# Nanobody mutations against a Eubacteriales CGGC domain protein

Target, the CGGC domain protein from Eubacteriales: MEKEIKKIAILHCKKSGRVCTGAACFRAFYDRKKSFEQYEGQPVELSAYFDCNGCEADKLNDPGFTEKLERMKEEHVDRIHIGKCCLARCEQLNQMKEAMDRVGLSYVEGTH

Starting nanobody (numbered sequentially, not by an antibody scheme): EVQLVESGGGLVQAGGSLRLSCVASGIIETFEDLAWYRQPPGNERDWVATIYLGEEDYADSVKGRFTVSRDNAKNTLYLQMNSLEPEDTATYYCWDVDNNIWGQGTLVTVSS

Modelled complex:
Amino acid sequence: MEKEIKKIAILHCKKSGRVCTGAACFRAFYDRKKSFEQYEGQPVELSAYFDCNGCEADKLNDPGFTEKLERMKEEHVDRIHIGKCCLARCEQLNQMKEAMDRVGLSYVEGTH
Amino acid sequence: EVQLVESGGGLVQAGGSLRLSCVASGIIETFEDLAWYRQPPGNERDWVATIYLGEEDYADSVKGRFTVSRDNAKNTLYLQMNSLEPEDTATYYCWDVDNNIWGQGTLVTVSS
């Protein structure tokens, strides 16, 4: 049987947070658009919206980022949506994916 | 149907310059959030430069040498590459983040 998705979180780029409110991500989720279309008609909870802690630390050696991921695991987050802002401008996208793999968290690319 | 076409690649000696272009064809709603990626021979695609939410951003390895810009009237994204090094050899790809469309790539070869 396929795993039922009950909780998701959105990872966003800290740099983009200077001008981005997250509104497009939340609207896409509530409207079940783009990457969230798969949840149409399902009672999926958006339980967290969190940033990458910035670019200065290697994401494989960033204790704060690791702590965020571990908390997501403990809270039973089923899937992390990696925001468009991370896909568009993050040099460490692969490192963040590896960090999620090490914790055992599932992820997909994209939001709105 | 929207397509992205990169051009401007070629063979250049180390220390030289090239300007890459990426032209959107067809009817396009937005051409605002745009990125350049590159794939060195035998390696994964690496992020290079981005215009996202009106901000330019660059990978550390190209800062000060590469400049991203766009011409909205022509639906064209540019990458000005100066002080080219052999390590810049790769196929360069344009990515329209909003529409999730990739170009076919243009090869840049930098010789010693």
């Amino acid at each position: 049987m396929e795993k039922e998705i009950k909780k998701i979180a959105i990872l966003h780029c800290k740099k983009s947070g200077r001008v981005c409110t997250g509104a497009a991500c939340f609207r896409a989720f509530y409207d079940r658009k783009k990457s969230f279309e798969q949840y149409e008609g399902q009672p999926v909870e958006l339980s967290a919206y969190f940033d990458c802690n910035g670019c200065e630390a290697d994401k494989l050696n960033d204790p704060g980022f690791t702590e965020k991921l571990e908390r997501m695991k403990e809270e039973h987050v089923d899937r992390i949506h990696i925001g468009k802002c991370c896909l568009a401008r993050c040099e460490q996208l692969n490192q963040m994916k590896e960090a999620m793999d090490r914790v055992g968290l599932s992820y997909v690319e994209g939001t709105h | 149907e929207v397509q992205l076409v990169e051009s401007g690649g070629g063979l250049v000696q180390a220390g030289g310059s090239l300007r890459l272009s990426c032209v959107a064809s067809g009817i396009i709603e937005t051409f605002e959030d745009l990125a350049w990626y590159r794939q060195p021979p035998g390696n994964e695609r690496d992020w290079v430069a981005t215009i996202y939410l009106g901000e330019e951003d660059y990978a550390d390895s190209v800062k000060g040498r590469f400049t991203v810009s766009r011409d909205n009237a022509k639906n064209t994204l540019y990458l000005q590459m100066n002080s080219l090094e052999p390590e810049d050899t790769a196929t360069y790809y344009c990515w329209d983040v909003d529409n999730n469309i990739w170009g076919q790539g243009t090869l840049v070869t930098v010789s010693s």

All structures and outcomes here were computed, and none was tested experimentally.

## E55Q and W95Y

The mutant with E to Q at position 55 and W to Y at position 95 was a far weaker predicted binder than the template, initially the starting nanobody. In CDR2, E55 had formed a salt bridge with target R89, while W95 in CDR3 lay against target L87 and A88. The mutant could not be placed reliably, perhaps because glutamine lacks the charge and tyrosine offers a smaller ring.

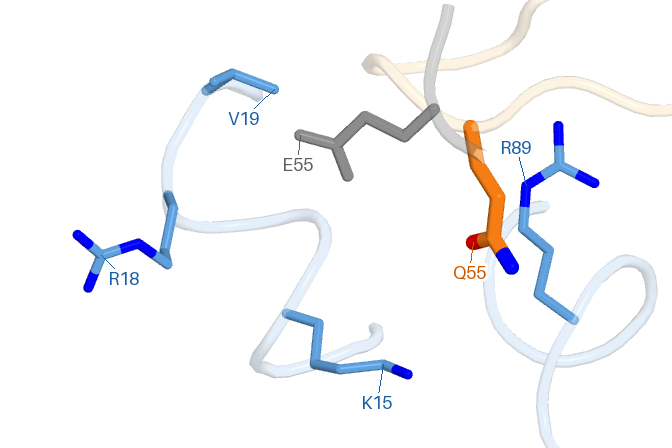
E to Q at position 55 near target K15, R18, V19 and R89, with the old side chain gray, the new one orange and target residues blue. Throughout, dashed lines are the polar contacts of just the one model drawn; the discussion ignores those that don't recur across predictions.

## E32D and N100D

When E to D at position 32 and N to D at position 100 were introduced, predicted binding held steady. Neither original residue, in CDR1 and CDR3 respectively, contacted the target consistently. D32 still did not, and D100 only grazed target K84. The template was retained.

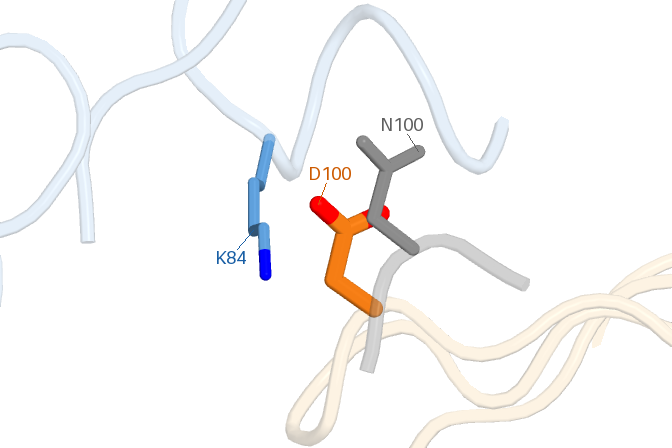
N to D at position 100 near target K84.

## T50N and D98T

Applied to the template, T to N at position 50 and D to T at position 98 strongly disfavored predicted binding. T50 in CDR2 had hydrogen-bonded to the backbone of target A88 and rested against that residue and target R89. D98 in CDR3 had paired with target K84, a salt bridge threonine cannot make. No dependable pose emerged, and either mutation could have been responsible.

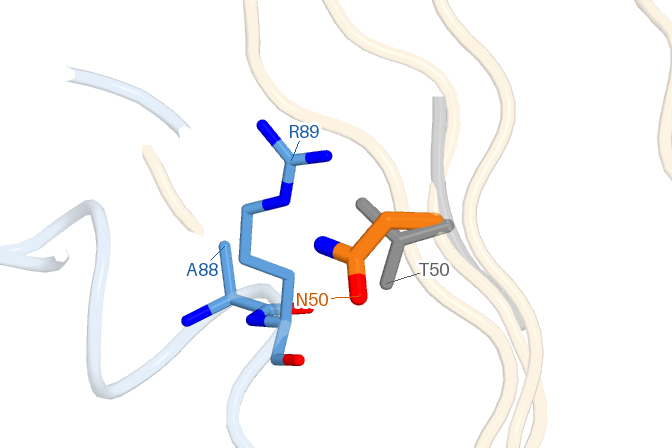
T to N at position 50, laid onto the template's pose, near target A88 and R89.

## L53T and E55D

With L to T at position 53 and E to D at position 55, predicted affinity fell sharply, and the pose became uncertain. Threonine offered less hydrophobic surface where L53 in CDR2 had met target V19. Aspartate preserved the charge of E55 but may have been too short to reach target R89.

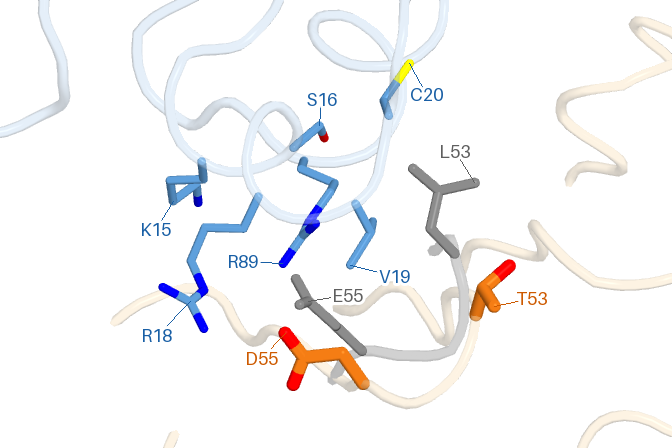
L to T at position 53 and E to D at position 55 near target S16, V19 and R89.

## T50Q and E55I

Changing T to Q at position 50 and E to I at position 55 greatly weakened modelled binding. No pose was well defined. The longer glutamine may have crowded target A88, and isoleucine could not pair with target R89.

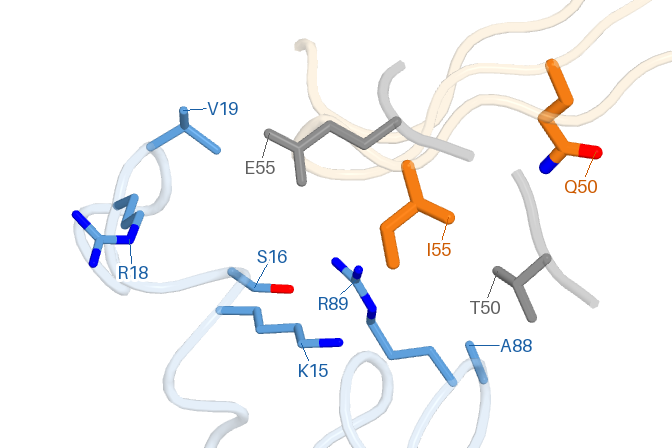
T to Q at position 50 and E to I at position 55 near target A88 and R89.

## Y52N and D98P

With Y to N at position 52 and D to P at position 98, predicted binding came out much weaker than for the template. Y52 in CDR2 had covered target C85, A88 and R89 and hydrogen-bonded to the C85 backbone. Losing this ring, or the charge facing target K84, could explain why the mutant found no settled position.

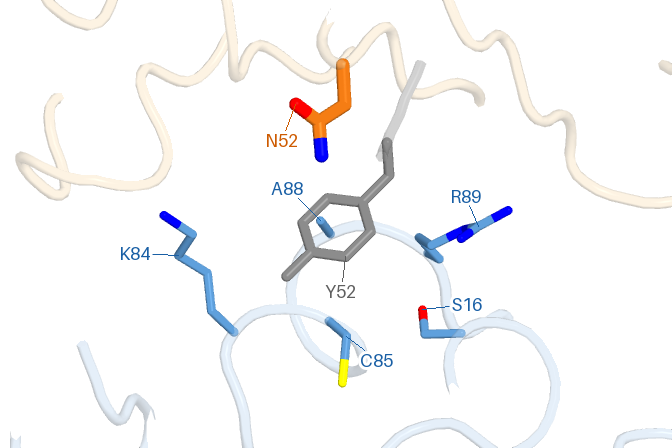
Y to N at position 52 near target C85, A88 and R89.

## A35I and Y52D

The mutant with A to I at position 35 and Y to D at position 52 was a much poorer predicted binder, without a reliable pose. A35 in CDR1 had only brushed target A88, though isoleucine may have been too bulky there. Aspartate replaced the broad packing surface of Y52 with a small charged group.

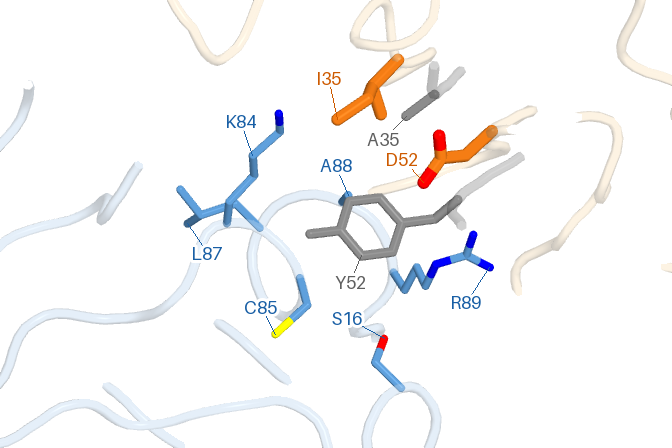
A to I at position 35 and Y to D at position 52 near target C85, A88 and R89.

## W95R and V97I

When W to R at position 95 and V to I at position 97 were introduced, predicted binding improved greatly. R95 kept tryptophan's contact with target L87, gave up target A88 and formed a salt bridge with target E109. Nearby in CDR3, V97 had touched target K84 and A88, and the larger isoleucine also reached target L87.

Elsewhere, binder D33 gained a salt bridge with target K84, and the backbone of binder R45 hydrogen-bonded to target N94, while binder T50 lost its hydrogen bond. Arginine plausibly suited this site because its long stem can lie along a leucine while its tip meets an acid. This mutant became the template.

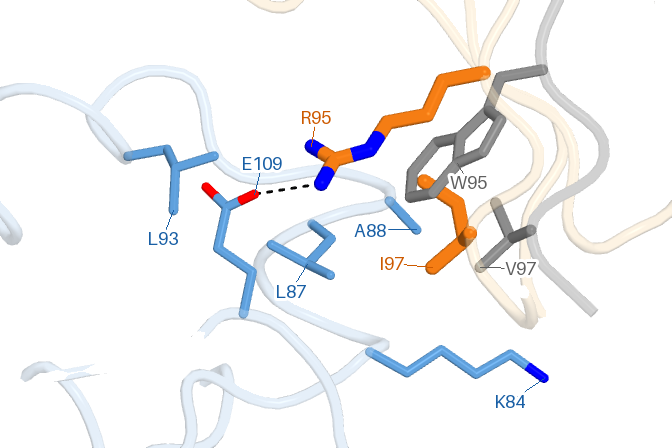
W to R at position 95 and V to I at position 97 near target K84, L87, A88 and E109.

## Y52W and R95M

Together, Y to W at position 52 and R to M at position 95 heavily disfavored predicted binding and left the pose unresolved. Tryptophan may have been too large where Y52 had fitted against target K84, C85, A88 and R89. Methionine could not replace the salt bridge to target E109.

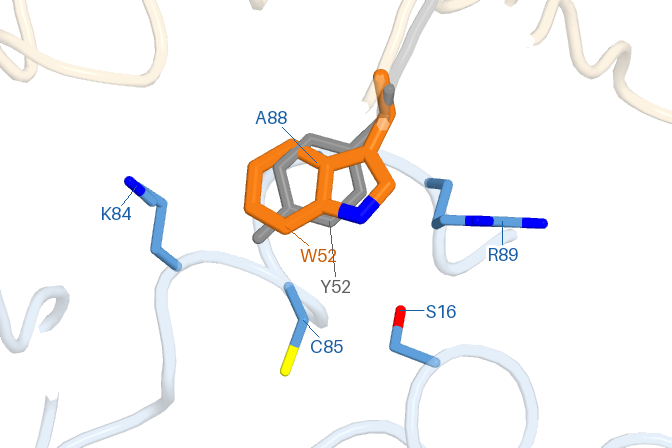
Y to W at position 52 near target K84, C85, A88 and R89.

## R95W and N100D

With R to W at position 95 and N to D at position 100, predicted affinity dropped steeply. W95 still met target L87, but the bridge to target E109 disappeared, as did the contacts gained by binder D33 and R45. N100 had grazed target E109, whereas D100 made no lasting contact. Since D100 had been tolerated earlier, losing arginine was the likelier cause.

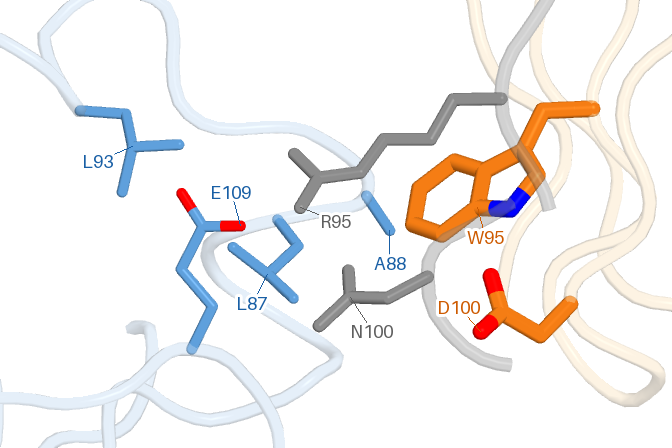
R to W at position 95 and N to D at position 100 near target L87 and E109.

## T30N and R95W

Changing T to N at position 30 and R to W at position 95 severely weakened predicted binding. Position 30 in CDR1 had no consistent target contact before or after. W95 again kept target L87 but lost target E109, and the binder D33 and R45 contacts vanished. I97 was still present, so it apparently could not sustain the improvement without R95.

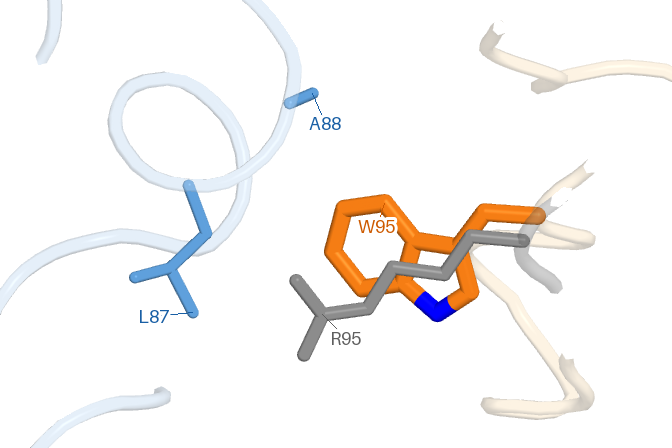
R to W at position 95 near target L87 and A88, with the template laid onto the mutant's pose.

## D33G and I97K

With D to G at position 33 and I to K at position 97, modelled binding came out far below the template's. Glycine removed the CDR1 salt bridge to target K84. K97 hydrogen-bonded to the backbone of target A88 but lacked isoleucine's packing with target K84 and L87, possibly because like charges repel. The pose shifted, and although binder E32 now paired with target K84, framework hydrogen bonds to target L87 and N94 were lost.

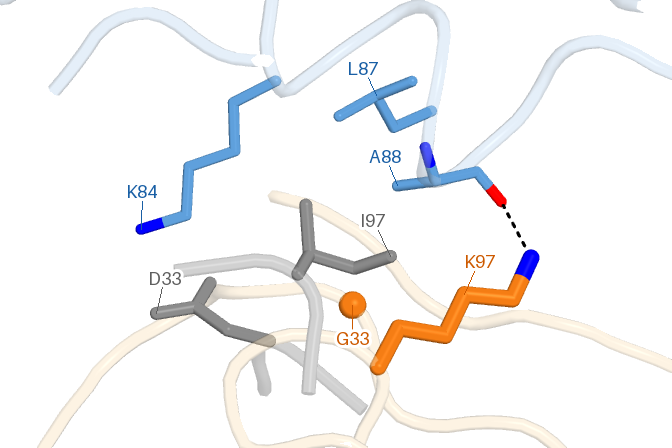
D to G at position 33 and I to K at position 97 near target K84, L87 and A88.

## L53M and N100I

The mutant with L to M at position 53 and N to I at position 100 was a stronger predicted binder than the template. Position 53 remained peripheral, lightly touching target S16 and V19 and trading target R89 for C20. I100 settled against target G110, whose lack of a side chain may leave room for a hydrophobic neighbor. The two contributions were not separated, and both mutations entered the template.

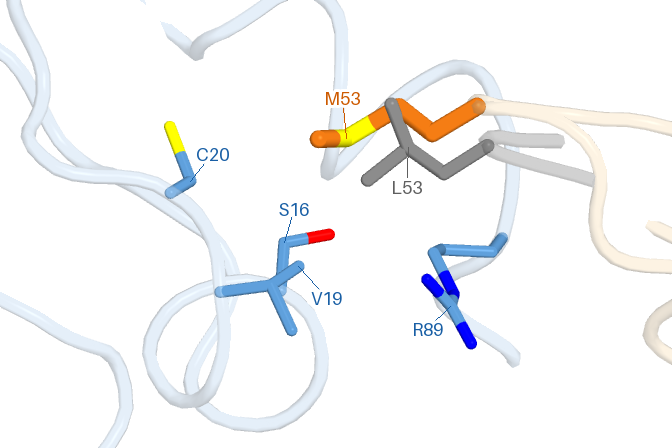
L to M at position 53 near target S16, V19, C20 and R89.

## Y52L and I100V

When Y to L at position 52 and I to V at position 100 were introduced, predicted binding declined sharply, with no trustworthy pose. Both side chains shrank, which may have loosened packing against target K84, C85 and A88 on one side and target G110 on the other.

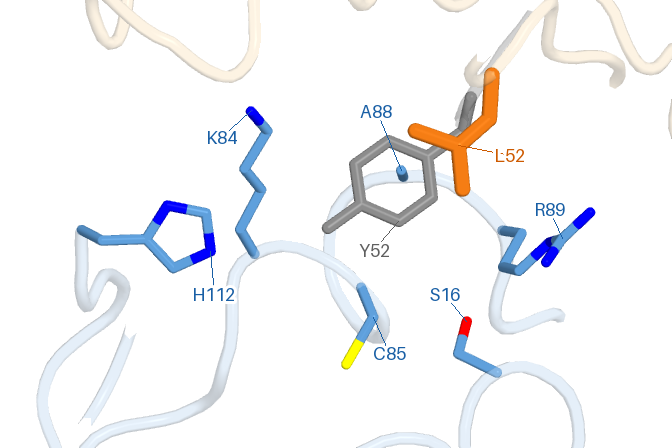
Y to L at position 52 near target K84, C85 and A88.

## E29D and R95W

Applied to the template, E to D at position 29 and R to W at position 95 strongly disfavored modelled binding. The mutant's placement was uncertain. E29 in CDR1 had made no regular target contact, which again pointed to the loss of arginine's bridge to target E109.

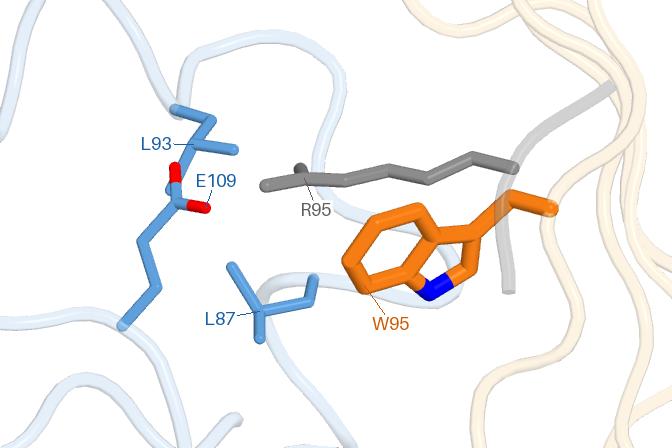
R to W at position 95 near target L87, L93 and E109.

## R95Y and I100H

With R to Y at position 95 and I to H at position 100, predicted affinity fell substantially. Y95 merely brushed target L87 and had no charge for target E109. H100 replaced the packing on target G110 with glancing contacts around it. Binder D57 also lost its salt bridge with target R89, and binder I97 its contact with target L87.

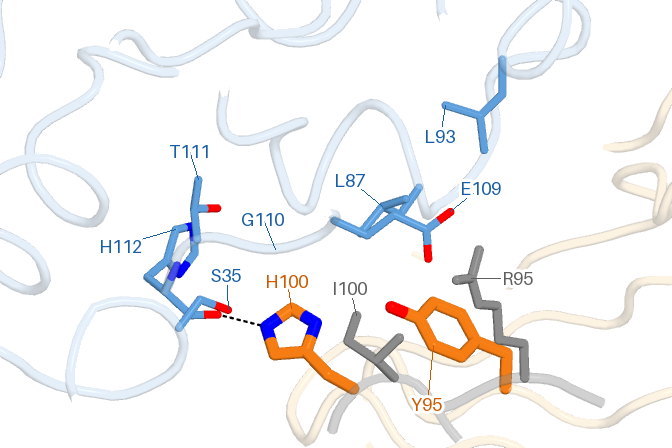
R to Y at position 95 and I to H at position 100 near target L87, E109, G110 and H112.

## Y52I and I97V

Changing Y to I at position 52 and I to V at position 97 greatly weakened predicted binding. I52 only skimmed target A88 and R89, giving up tyrosine's packing on target K84, C85 and A88. V97 kept isoleucine's partners, suggesting that position 52 accounted for more of the loss.

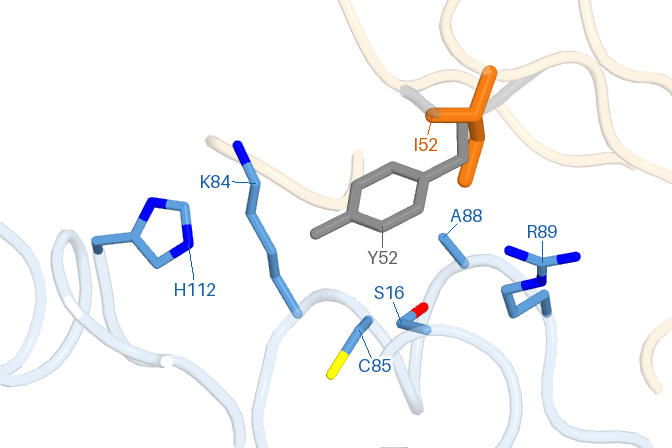
Y to I at position 52 near target K84, C85, A88 and R89.

## Final design and the target's preferences

The best design carried L to M at position 53, W to R at position 95, V to I at position 97 and N to I at position 100. Its predicted binding far exceeded that of the starting nanobody, although the modelled interface was only moderately confident.

Final sequence: EVQLVESGGGLVQAGGSLRLSCVASGIIETFEDLAWYRQPPGNERDWVATIYMGEEDYADSVKGRFTVSRDNAKNTLYLQMNSLEPEDTATYYCRDIDNIIWGQGTLVTVSS

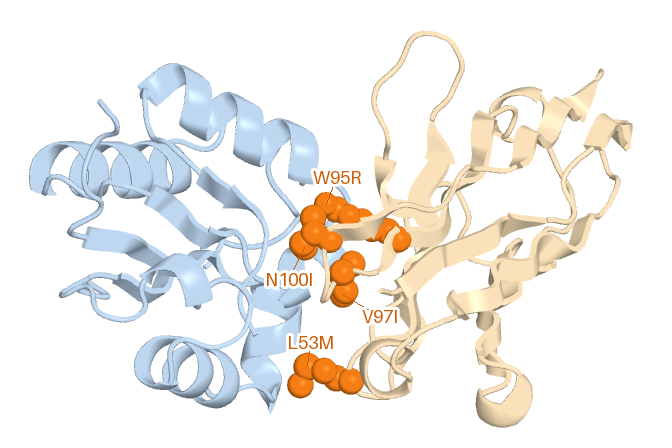
The final complex, with the target pale blue, the binder pale orange and side chains differing from the start as orange spheres.

The predictions favored complementary charges around a packed center. The best-supported choice was arginine at binder position 95, facing target E109. Acidic binder residues met the target's basic ones: D33 with K84, E55 with R89, and D57 with K15 and R89. In the center, the models favored binder tyrosine at 52, a small threonine at 50 and a branched hydrophobic residue at 97 against target K84 to R89, with isoleucine at 100 on target G110. The unmutated framework also contributed, with binder Y37 and W47 hydrogen-bonding to the target backbone and E44 to D46 contacting target N94.

The predictions argued against uncharged residues at 95, replacing Y52, shortening or neutralizing E55, and combining lysine at 97 with loss of D33. Because every mutant carried two mutations, these individual preferences remained inferences.